Mutations in a minibinder against the XisI protein

The target is the XisI protein from Cyanophyceae.

Target sequence: MEKLEKYRQVIRQLLTKIAAVGYSEPNSDVECQFICDTQNDHYQLLDIGWEGFNRIYNCFIHIDIKDGKIWIQQNMTEDDLADELVKMGVEKEDIILGLHAPYKRPYTGYGVA

Starting binder sequence: SEELRRALEQFRKAVRRIMRELRKKYANDQEKLEEQGDEVLAIVQRLKEQVRRAGGSVEMARLAVAKLREILRAIR

Backbone model:
């Protein structure tokens, strides 16, 4: 299996698993959606709905594949997405912590773009 | 045990709610959102470690959930 296709498969598996933990309550007006664009390699989890009078529309995970590398652009969960990806066979140098400014990335133990 | 499983489920739900409230509160300030989110996640990791050190005690998991609910109320 080509490395790029493996990375797509791993990301989809990871985000599907996280989405499944989202909302199990039957009375919730907020749902978690997995938006998956495999043509351009953009993967998002977002919450959408209403809490009383408050509109909820919020992307809490965003992952891209750019030039063969996995960019973690947003992670507002207790899951360590980079560590999970490594456990699933992704090379550390191919993971970019895009949510950190470029000057911080050399000190993360992950890749640098 | 079933009681531990439910407590850990409540723990995960509380974390998700806290992070959602932070995203809402700081929707227009990404740097502040990152700072506040990191602070909360550090607390979350400390609470997870406390439960682990207690051997997965149900009482410890419930105390951790109670702490997260206090944090949620403080944000709102």
């Amino acid at each position: 299996m080509e490395k790029l296709e493996k990375y797509r498969q791993v990301i989809r598996q990871l985000l599907t698993k996280i989405a499944a933990v989202g909302y199990s309550e039957p009375n919730s007006d907020v749902e978690c959606q997995f938006i998956c664009d495999t043509q351009n390699d953009h993967y998002q989890l977002l919450d959408i709905g209403w809490e009383g009078f408050n509109r909820i529309y919020n992307c809490f995970i965003h992952i891209d594949i750019k030039d063969g590398k996995i960019w973690i652009q947003q992670n507002m969960t207790e899951d360590d997405l980079a560590d999970e990806l490594v456990k699933m066979g992704v090379e550390k140098e191919d993971i970019i912590l895009g949510l950190h400014a470029p000057y911080k990335r050399p000190y993360t133990g992950y890749g640098v773009a | 045990s079933e009681e531990l499983r439910r407590a850990l489920e409540q723990f995960r739900k509380a974390v998700r709610r806290i992070m959602r409230e932070l995203r809402k509160k700081y929707a227009n300030d990404q740097e502040k959102l990152e700072e506040q989110g990191d602070e909360v996640l550090a607390i979350v990791q400390r609470l997870k470690e406390q439960v682990r050190r207690a051997g997965g005690s149900v009482e410890m998991a419930r105390l951790a959930v109670a702490k997260l609910r206090e944090i949620l109320r403080a944000i709102r």

Every structure and binding outcome described here comes from computation, not measurement.

The p.Arg12Lys variant is predicted to bind about as well as the starting design. Binder Arg12, in helix 1, only grazes target Val21 and Glu78, and lysine finds no lasting partner. The binder shifts and trades contacts: among them, its Arg16 gains a salt bridge to target Glu78 while its Arg20 loses one to target Glu51. The starting sequence remains the working design.

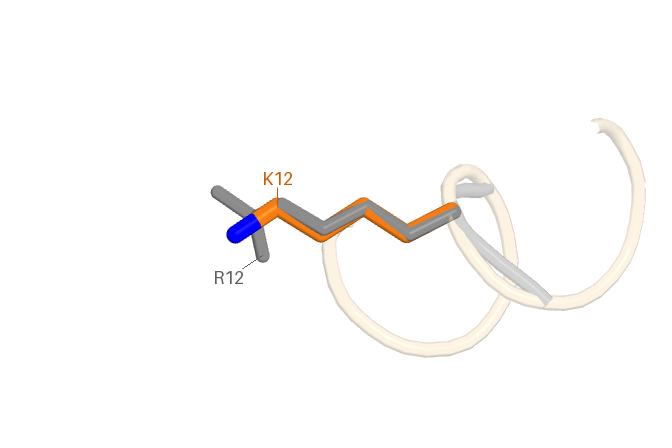
The site of p.Arg12Lys, with the old binder laid onto the new pose, the old side chain gray and the new one orange; target residues, blue in close-ups, are too distant to appear. Only one of the repeated predictions is pictured each time, with dashes for its possible hydrogen bonds; the text counts only contacts that most of the models share.

The sequence containing p.Met19Val is predicted to bind more loosely. Binder Met19, in helix 1, rests against target Met76. The shorter, branched valine may fill that space poorly, but the variant cannot be placed reliably on the target, so its contacts offer no explanation. Methionine stays.

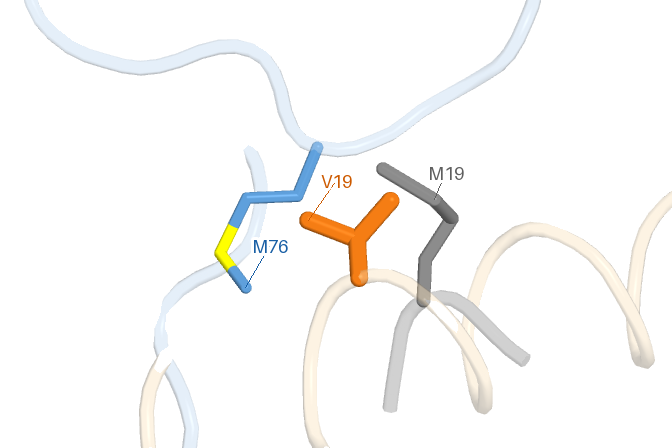
The site of p.Met19Val, with target Met76.

In the p.Val44Ala variant, the modelled interaction is strengthened. Binder Val44, in helix 2, presses on target Glu78, whereas alanine hardly reaches it. Binder Phe11 and Gln45 now settle against Glu78, and binder Lys48 forms a salt bridge with target Asp79. The smaller side chain probably lets its neighbors approach this acidic loop. The mutation enters the working design.

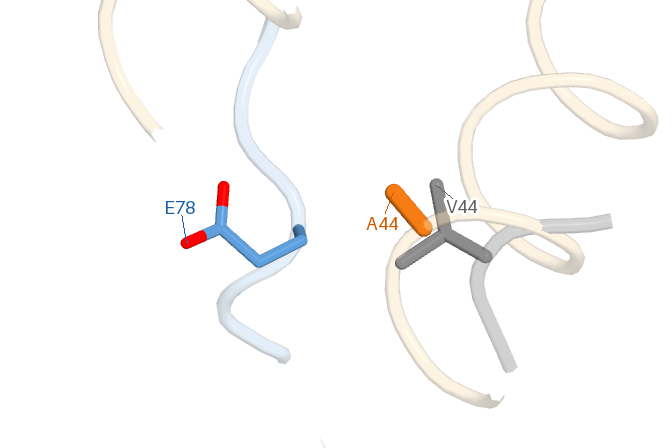
The site of p.Val44Ala, with target Glu78.

When p.Arg12Lys + p.Lys13Leu is put into the binder, predicted affinity rises. In this background binder Arg12 lies against target Val21 and pairs with target Glu78 and Asp79, and lysine does the same. Next door in helix 1, Leu13 gives up a salt bridge to target Glu25 and only brushes that residue and Gly22. These contacts do not explain the gain. Both mutations are carried forward.

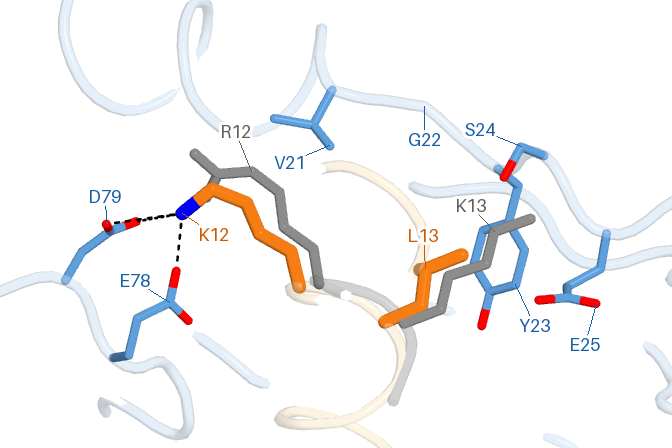
The sites of p.Arg12Lys + p.Lys13Leu, with target Val21, Glu25, Glu78 and Asp79.

As a result of p.Glu9Ala, computed affinity increases greatly. Binder Glu9, in helix 1, contacts target Val21 and hydrogen-bonds to target Ser24, while alanine scarcely meets either. Removing a negative charge near an acidic surface, along with the cost of stripping water from it, may outweigh the lost hydrogen bond. Alanine joins the working design.

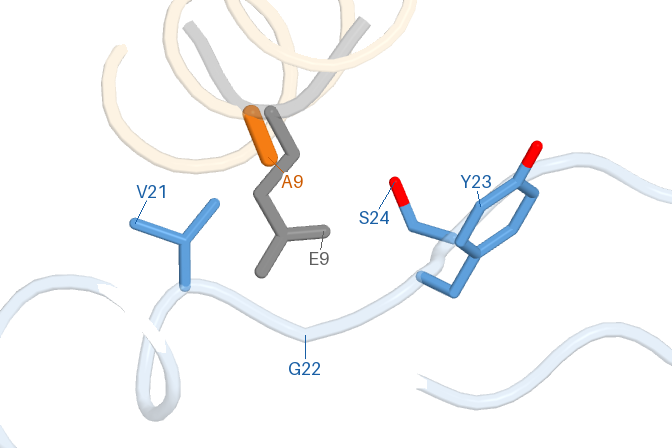
The site of p.Glu9Ala, with target Val21 through Ser24.

Following p.Asn28Gly + p.Leu33Phe, predicted binding is essentially unaltered. Binder position 28 lies in a loop and position 33 in helix 2. Neither holds a persistent contact with the target before or after, which fits the neutral result. The pair is not kept.

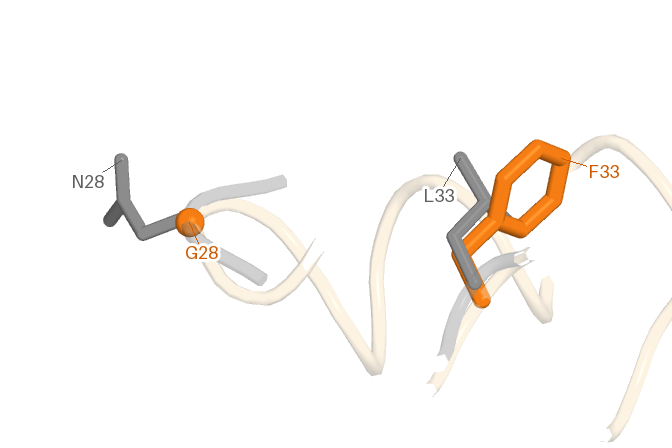
The sites of p.Asn28Gly + p.Leu33Phe, with no target residue near enough to draw.

The p.Arg17Leu + p.Leu41Ile + p.Ala44Leu variant is predicted to be a weaker binder than the working design. In helix 1, Leu17 lies against target Tyr23 and Glu25 but cannot replace the arginine's salt bridges to target Glu25 and Glu51. In helix 2, Ile41 loosens the contact with target Thr77, and Leu44 restores bulk against target Glu78. Binder Val15 gains contact with Glu78, but the bridges from binder Glu34 and Lys48 to target Lys104 and Asp79, respectively, disappear. Lost charge pairing and crowding are both plausible causes, and the set is dropped.

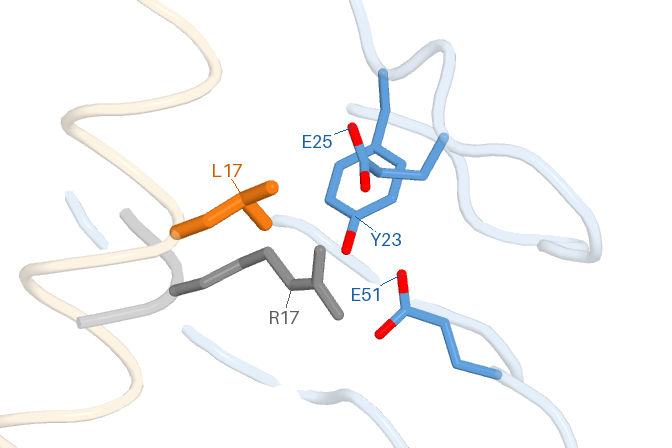
The site of p.Arg17Leu, with target Tyr23, Glu25 and Glu51.

The sequence containing p.Leu13Arg is expected to bind with much the same tightness. Like leucine, binder Arg13 rests on target Tyr23 and Glu25, and it adds a salt bridge to the latter. Binder Arg20 also gains a bridge to target Asp47. The added pairs may only repay the cost of taking their charges out of water. Leucine stays.

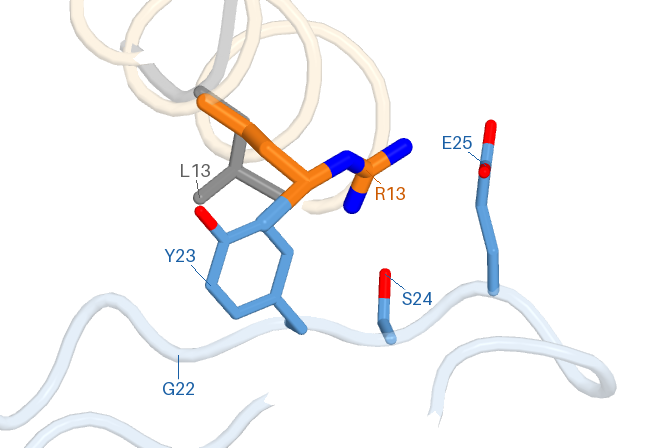
The site of p.Leu13Arg, with target Gly22 through Glu25.

In the p.Met19Val variant of the present working design, the modelled interaction is weakened. This time valine does lie against target Met76, as methionine does. Contact alone is apparently insufficient, and the longer, flexible methionine may fit its partner more closely. It is retained.

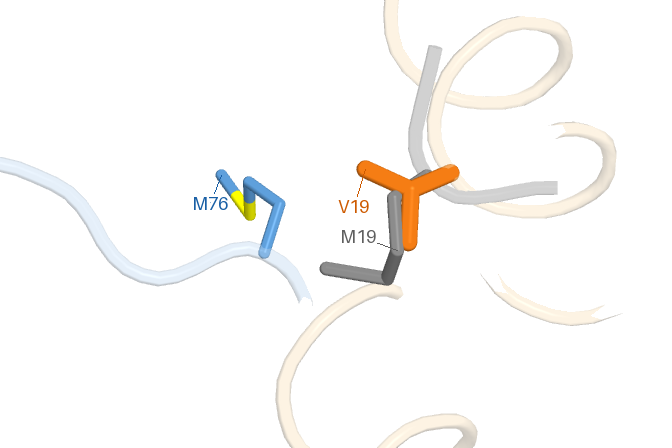
The site of p.Met19Val, beside target Met76.

When p.Leu13Phe + p.Arg16Tyr + p.Arg20Glu is put into helix 1, predicted affinity falls steeply. In the working design, binder Leu13 contacts target Tyr23 and Glu25, binder Arg16 pairs with target Asp47 and rests on Phe60, and binder Arg20 pairs with target Glu51 and lies along Ile56 and Asn58. The variant has no reliable bound arrangement, so its contacts are unknown. Removing two positive charges and adding a negative one probably suits this acidic patch poorly. None of the three is kept.

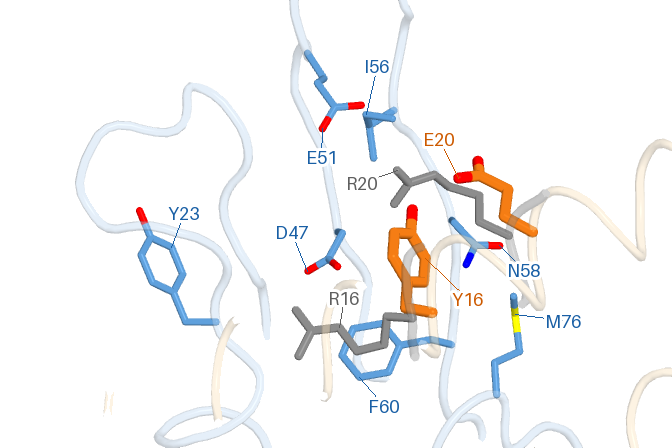
The sites of p.Arg16Tyr + p.Arg20Glu, with target Asp47, Glu51, Ile56, Asn58 and Phe60.

As a result of p.Ala9Leu + p.Arg20Lys + p.Gln45Glu, computed affinity decreases sharply. Binder Leu9 reaches target Val21 and Glu25, while binder Lys20 keeps target Asn58 but lets go of Glu51 and Ile56. In helix 2, Glu45 loses glutamine's hydrogen bond to the target Glu78 backbone and brings a like charge toward that residue. The binder shifts, its Lys48 pairing with Glu78 while its Lys12 leaves target Val21 and its Arg23 loses hydrogen bonds to target Asn58 and Cys59. No single mutation can be blamed, and the working design stands.

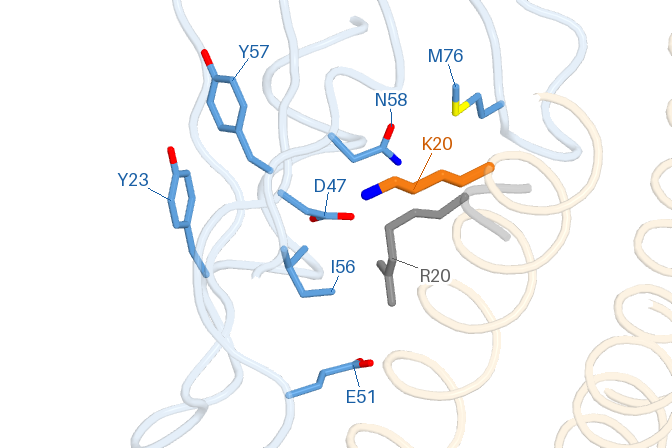
The site of p.Arg20Lys, with target Glu51, Ile56 and Asn58.

Following p.Met19Trp + p.Glu34Asn, predicted binding is reduced. Binder Trp19 still meets target Met76, but Asn34, in helix 2, lacks the charge that paired glutamate with target Lys104. Binder Leu41 also parts from target Thr77. The bulky ring, the lost salt bridge or both could be responsible. The pair is set aside.

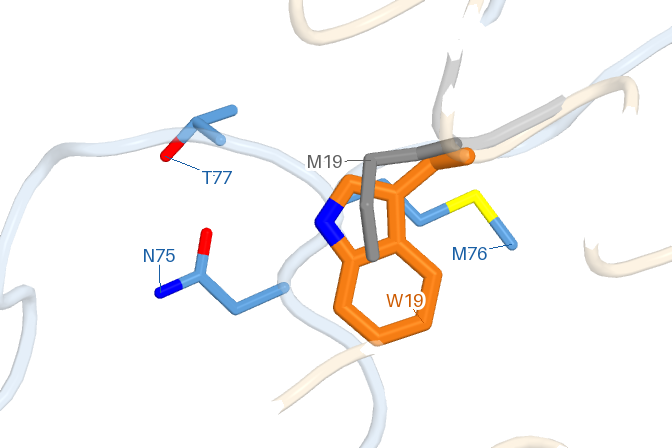
The site of p.Met19Trp, with target Asn75, Met76 and Thr77.

The p.Leu13Lys + p.Gln45Glu variant is computed to be a weaker binder than the working design. Binder Lys13 regains its salt bridge to target Glu25, and binder Lys12 settles against target Glu78. Binder Glu45, however, again loses the backbone hydrogen bond and close fit at Glu78. Replacing an amide with a carboxylate beside an acidic loop is the likelier cause, although this step does not isolate it. Neither mutation is adopted.

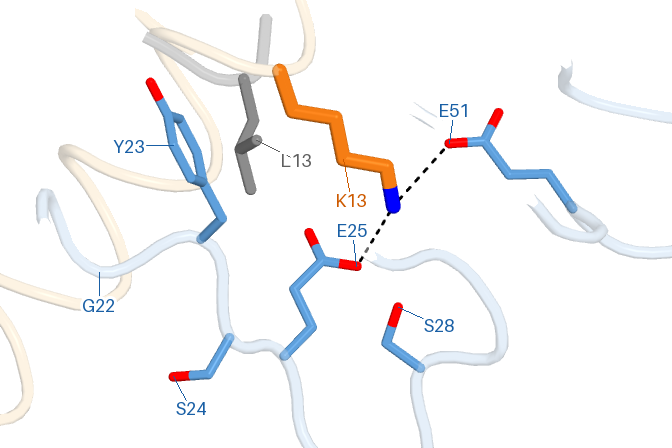
The site of p.Leu13Lys, with target Tyr23, Glu25 and Glu51.

The sequence containing p.Leu33Phe alone is predicted to bind about as tightly as the working design. Binder Leu33 has no lasting target contact, and the larger ring only skims target Met76, apparently too lightly to matter. The working design is unchanged.

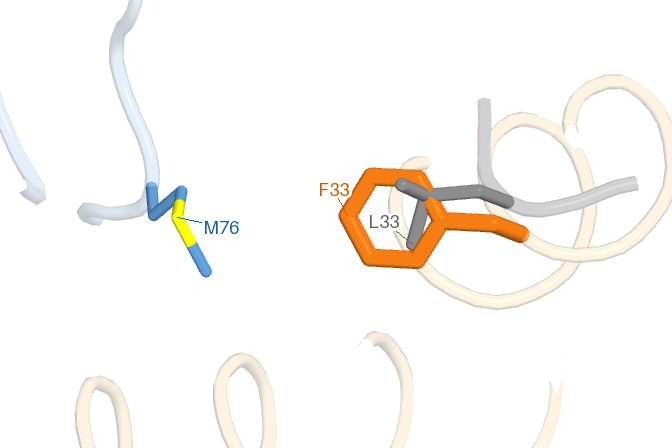
The site of p.Leu33Phe, with target Met76.

In the p.Leu13Lys + p.Arg20Gly + p.Leu33Phe variant, the modelled interaction is strengthened. Binder Lys13 pairs with target Glu25, and binder Phe33 now rests on target Met76. Binder Gly20 surrenders the arginine's bridge to target Glu51 and most of its packing, and binder Arg23 loses its hydrogen bonds to target Asn58 and Cys59. Binder Arg17, however, gains a bridge to target Asp47 and lies against Glu51 and Ile56, suggesting that it takes over the vacated space. The gain belongs to the combination, and all three mutations are carried forward.

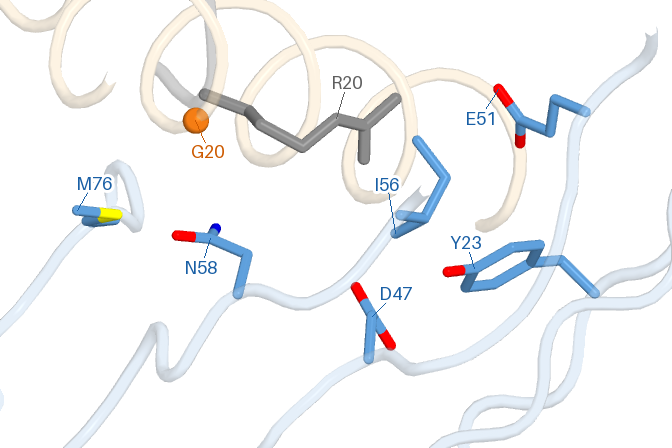
The site of p.Arg20Gly, with target Asp47, Glu51, Ile56, Asn58 and Met76.

When p.Lys13Val is put into the binder, predicted affinity roughly holds. Valine exchanges the salt bridge to target Glu25 for contact with target Tyr23, while binder Phe33 slips off target Met76. Charge pairing and nonpolar packing seem about equally useful at this position. Lysine stays.

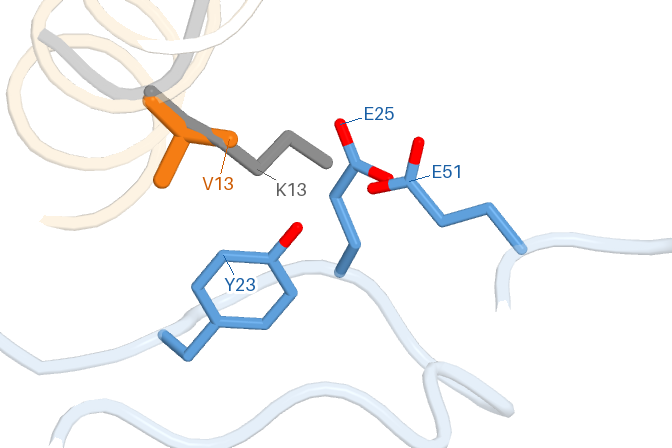
The site of p.Lys13Val, with target Tyr23, Glu25 and Glu51.

As a result of p.Arg16Tyr + p.Gly20Trp + p.Gln45Arg, computed affinity decreases greatly. Binder Tyr16 contacts target Tyr23, Phe60 and Met76 but forfeits the bridge to Asp47. Binder Trp20 lies on target Asn58 and Met76, and binder Arg45 hydrogen-bonds to the target backbone at Glu78 and Asp79. Binder Arg17 also loses target Asp47, and binder Lys13 switches from target Glu25 to Glu51. The new contacts may not compensate for Asp47 losing both arginine partners. The set is discarded.

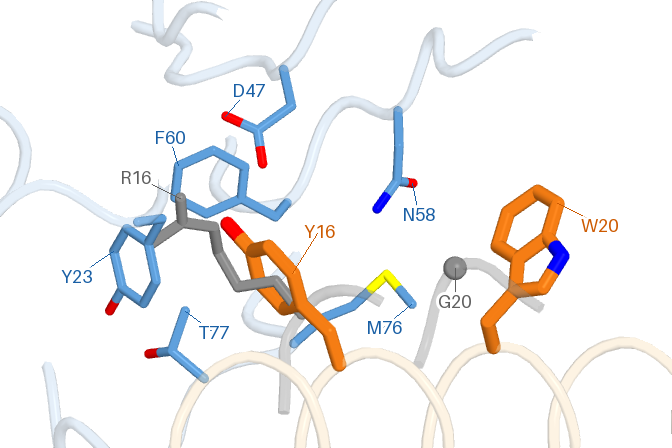
The sites of p.Arg16Tyr + p.Gly20Trp, with target Tyr23, Asp47, Asn58, Phe60 and Met76.

Following p.Val15Asp, predicted binding is much reduced. Binder Val15, in helix 1, sits against target Thr77. Aspartate hydrogen-bonds to the target Glu78 backbone but places its charge near that residue's carboxylate. Although binder Lys48 gains a bridge to Glu78, binder Gln45 loses its hold there and binder Lys13 loses its bridge to target Glu25. Repulsion and lost nonpolar packing probably explain the drop. Valine is retained.

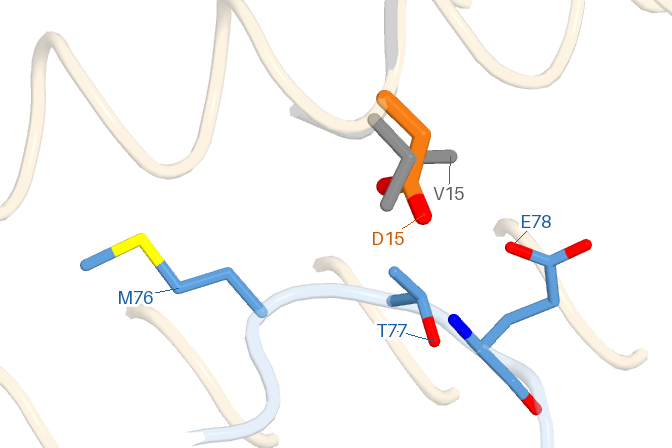
The site of p.Val15Asp, with target Met76, Thr77 and Glu78.

The best design overall differs from the start by p.Glu9Ala + p.Arg12Lys + p.Arg20Gly + p.Leu33Phe + p.Val44Ala, with binder position 13 back at lysine. It is predicted to bind far better than the start, and its interface is modelled with confidence.

Final binder sequence: SEELRRALAQFKKAVRRIMGELRKKYANDQEKFEEQGDEVLAIAQRLKEQVRRAGGSVEMARLAVAKLREILRAIR

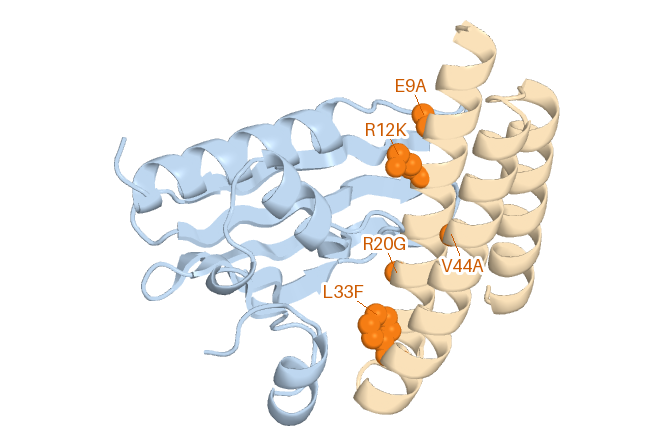
The whole final complex, with the target pale blue, the binder pale orange and the side chains that differ from the start as orange spheres.

The predictions favor a binder that meets this largely acidic site with well-placed positive charges. In helix 1, binder Lys12 pairs with target Glu78 and Asp79, binder Arg16 with target Asp47, and binder Arg17 with target Asp47 and Glu51. Binder Lys48, Arg69 and Arg76 add bridges to target Asp79, Glu25 and Glu51, respectively, while binder Glu34 answers target Lys104. Binder position 13 accepts either a basic or an aliphatic side chain.

Around target Met76 and Thr77, the favored surface is nonpolar: binder Met19, preferred to valine, and Val15, supported by Leu41 and Phe33. Target Glu78 is held by binder Phe11 and the neutral amide of Gln45. Small residues also matter, with alanine favored at binder positions 9 and 44, and glycine at 20 in the combination tested.

The predictions disfavor acidic side chains at binder positions 9 and 15, and probably 45. On the less direct evidence of combined mutations, they also argue against bulk at 44, tryptophan at 19 or 20, and removing the arginines at 16 and 17.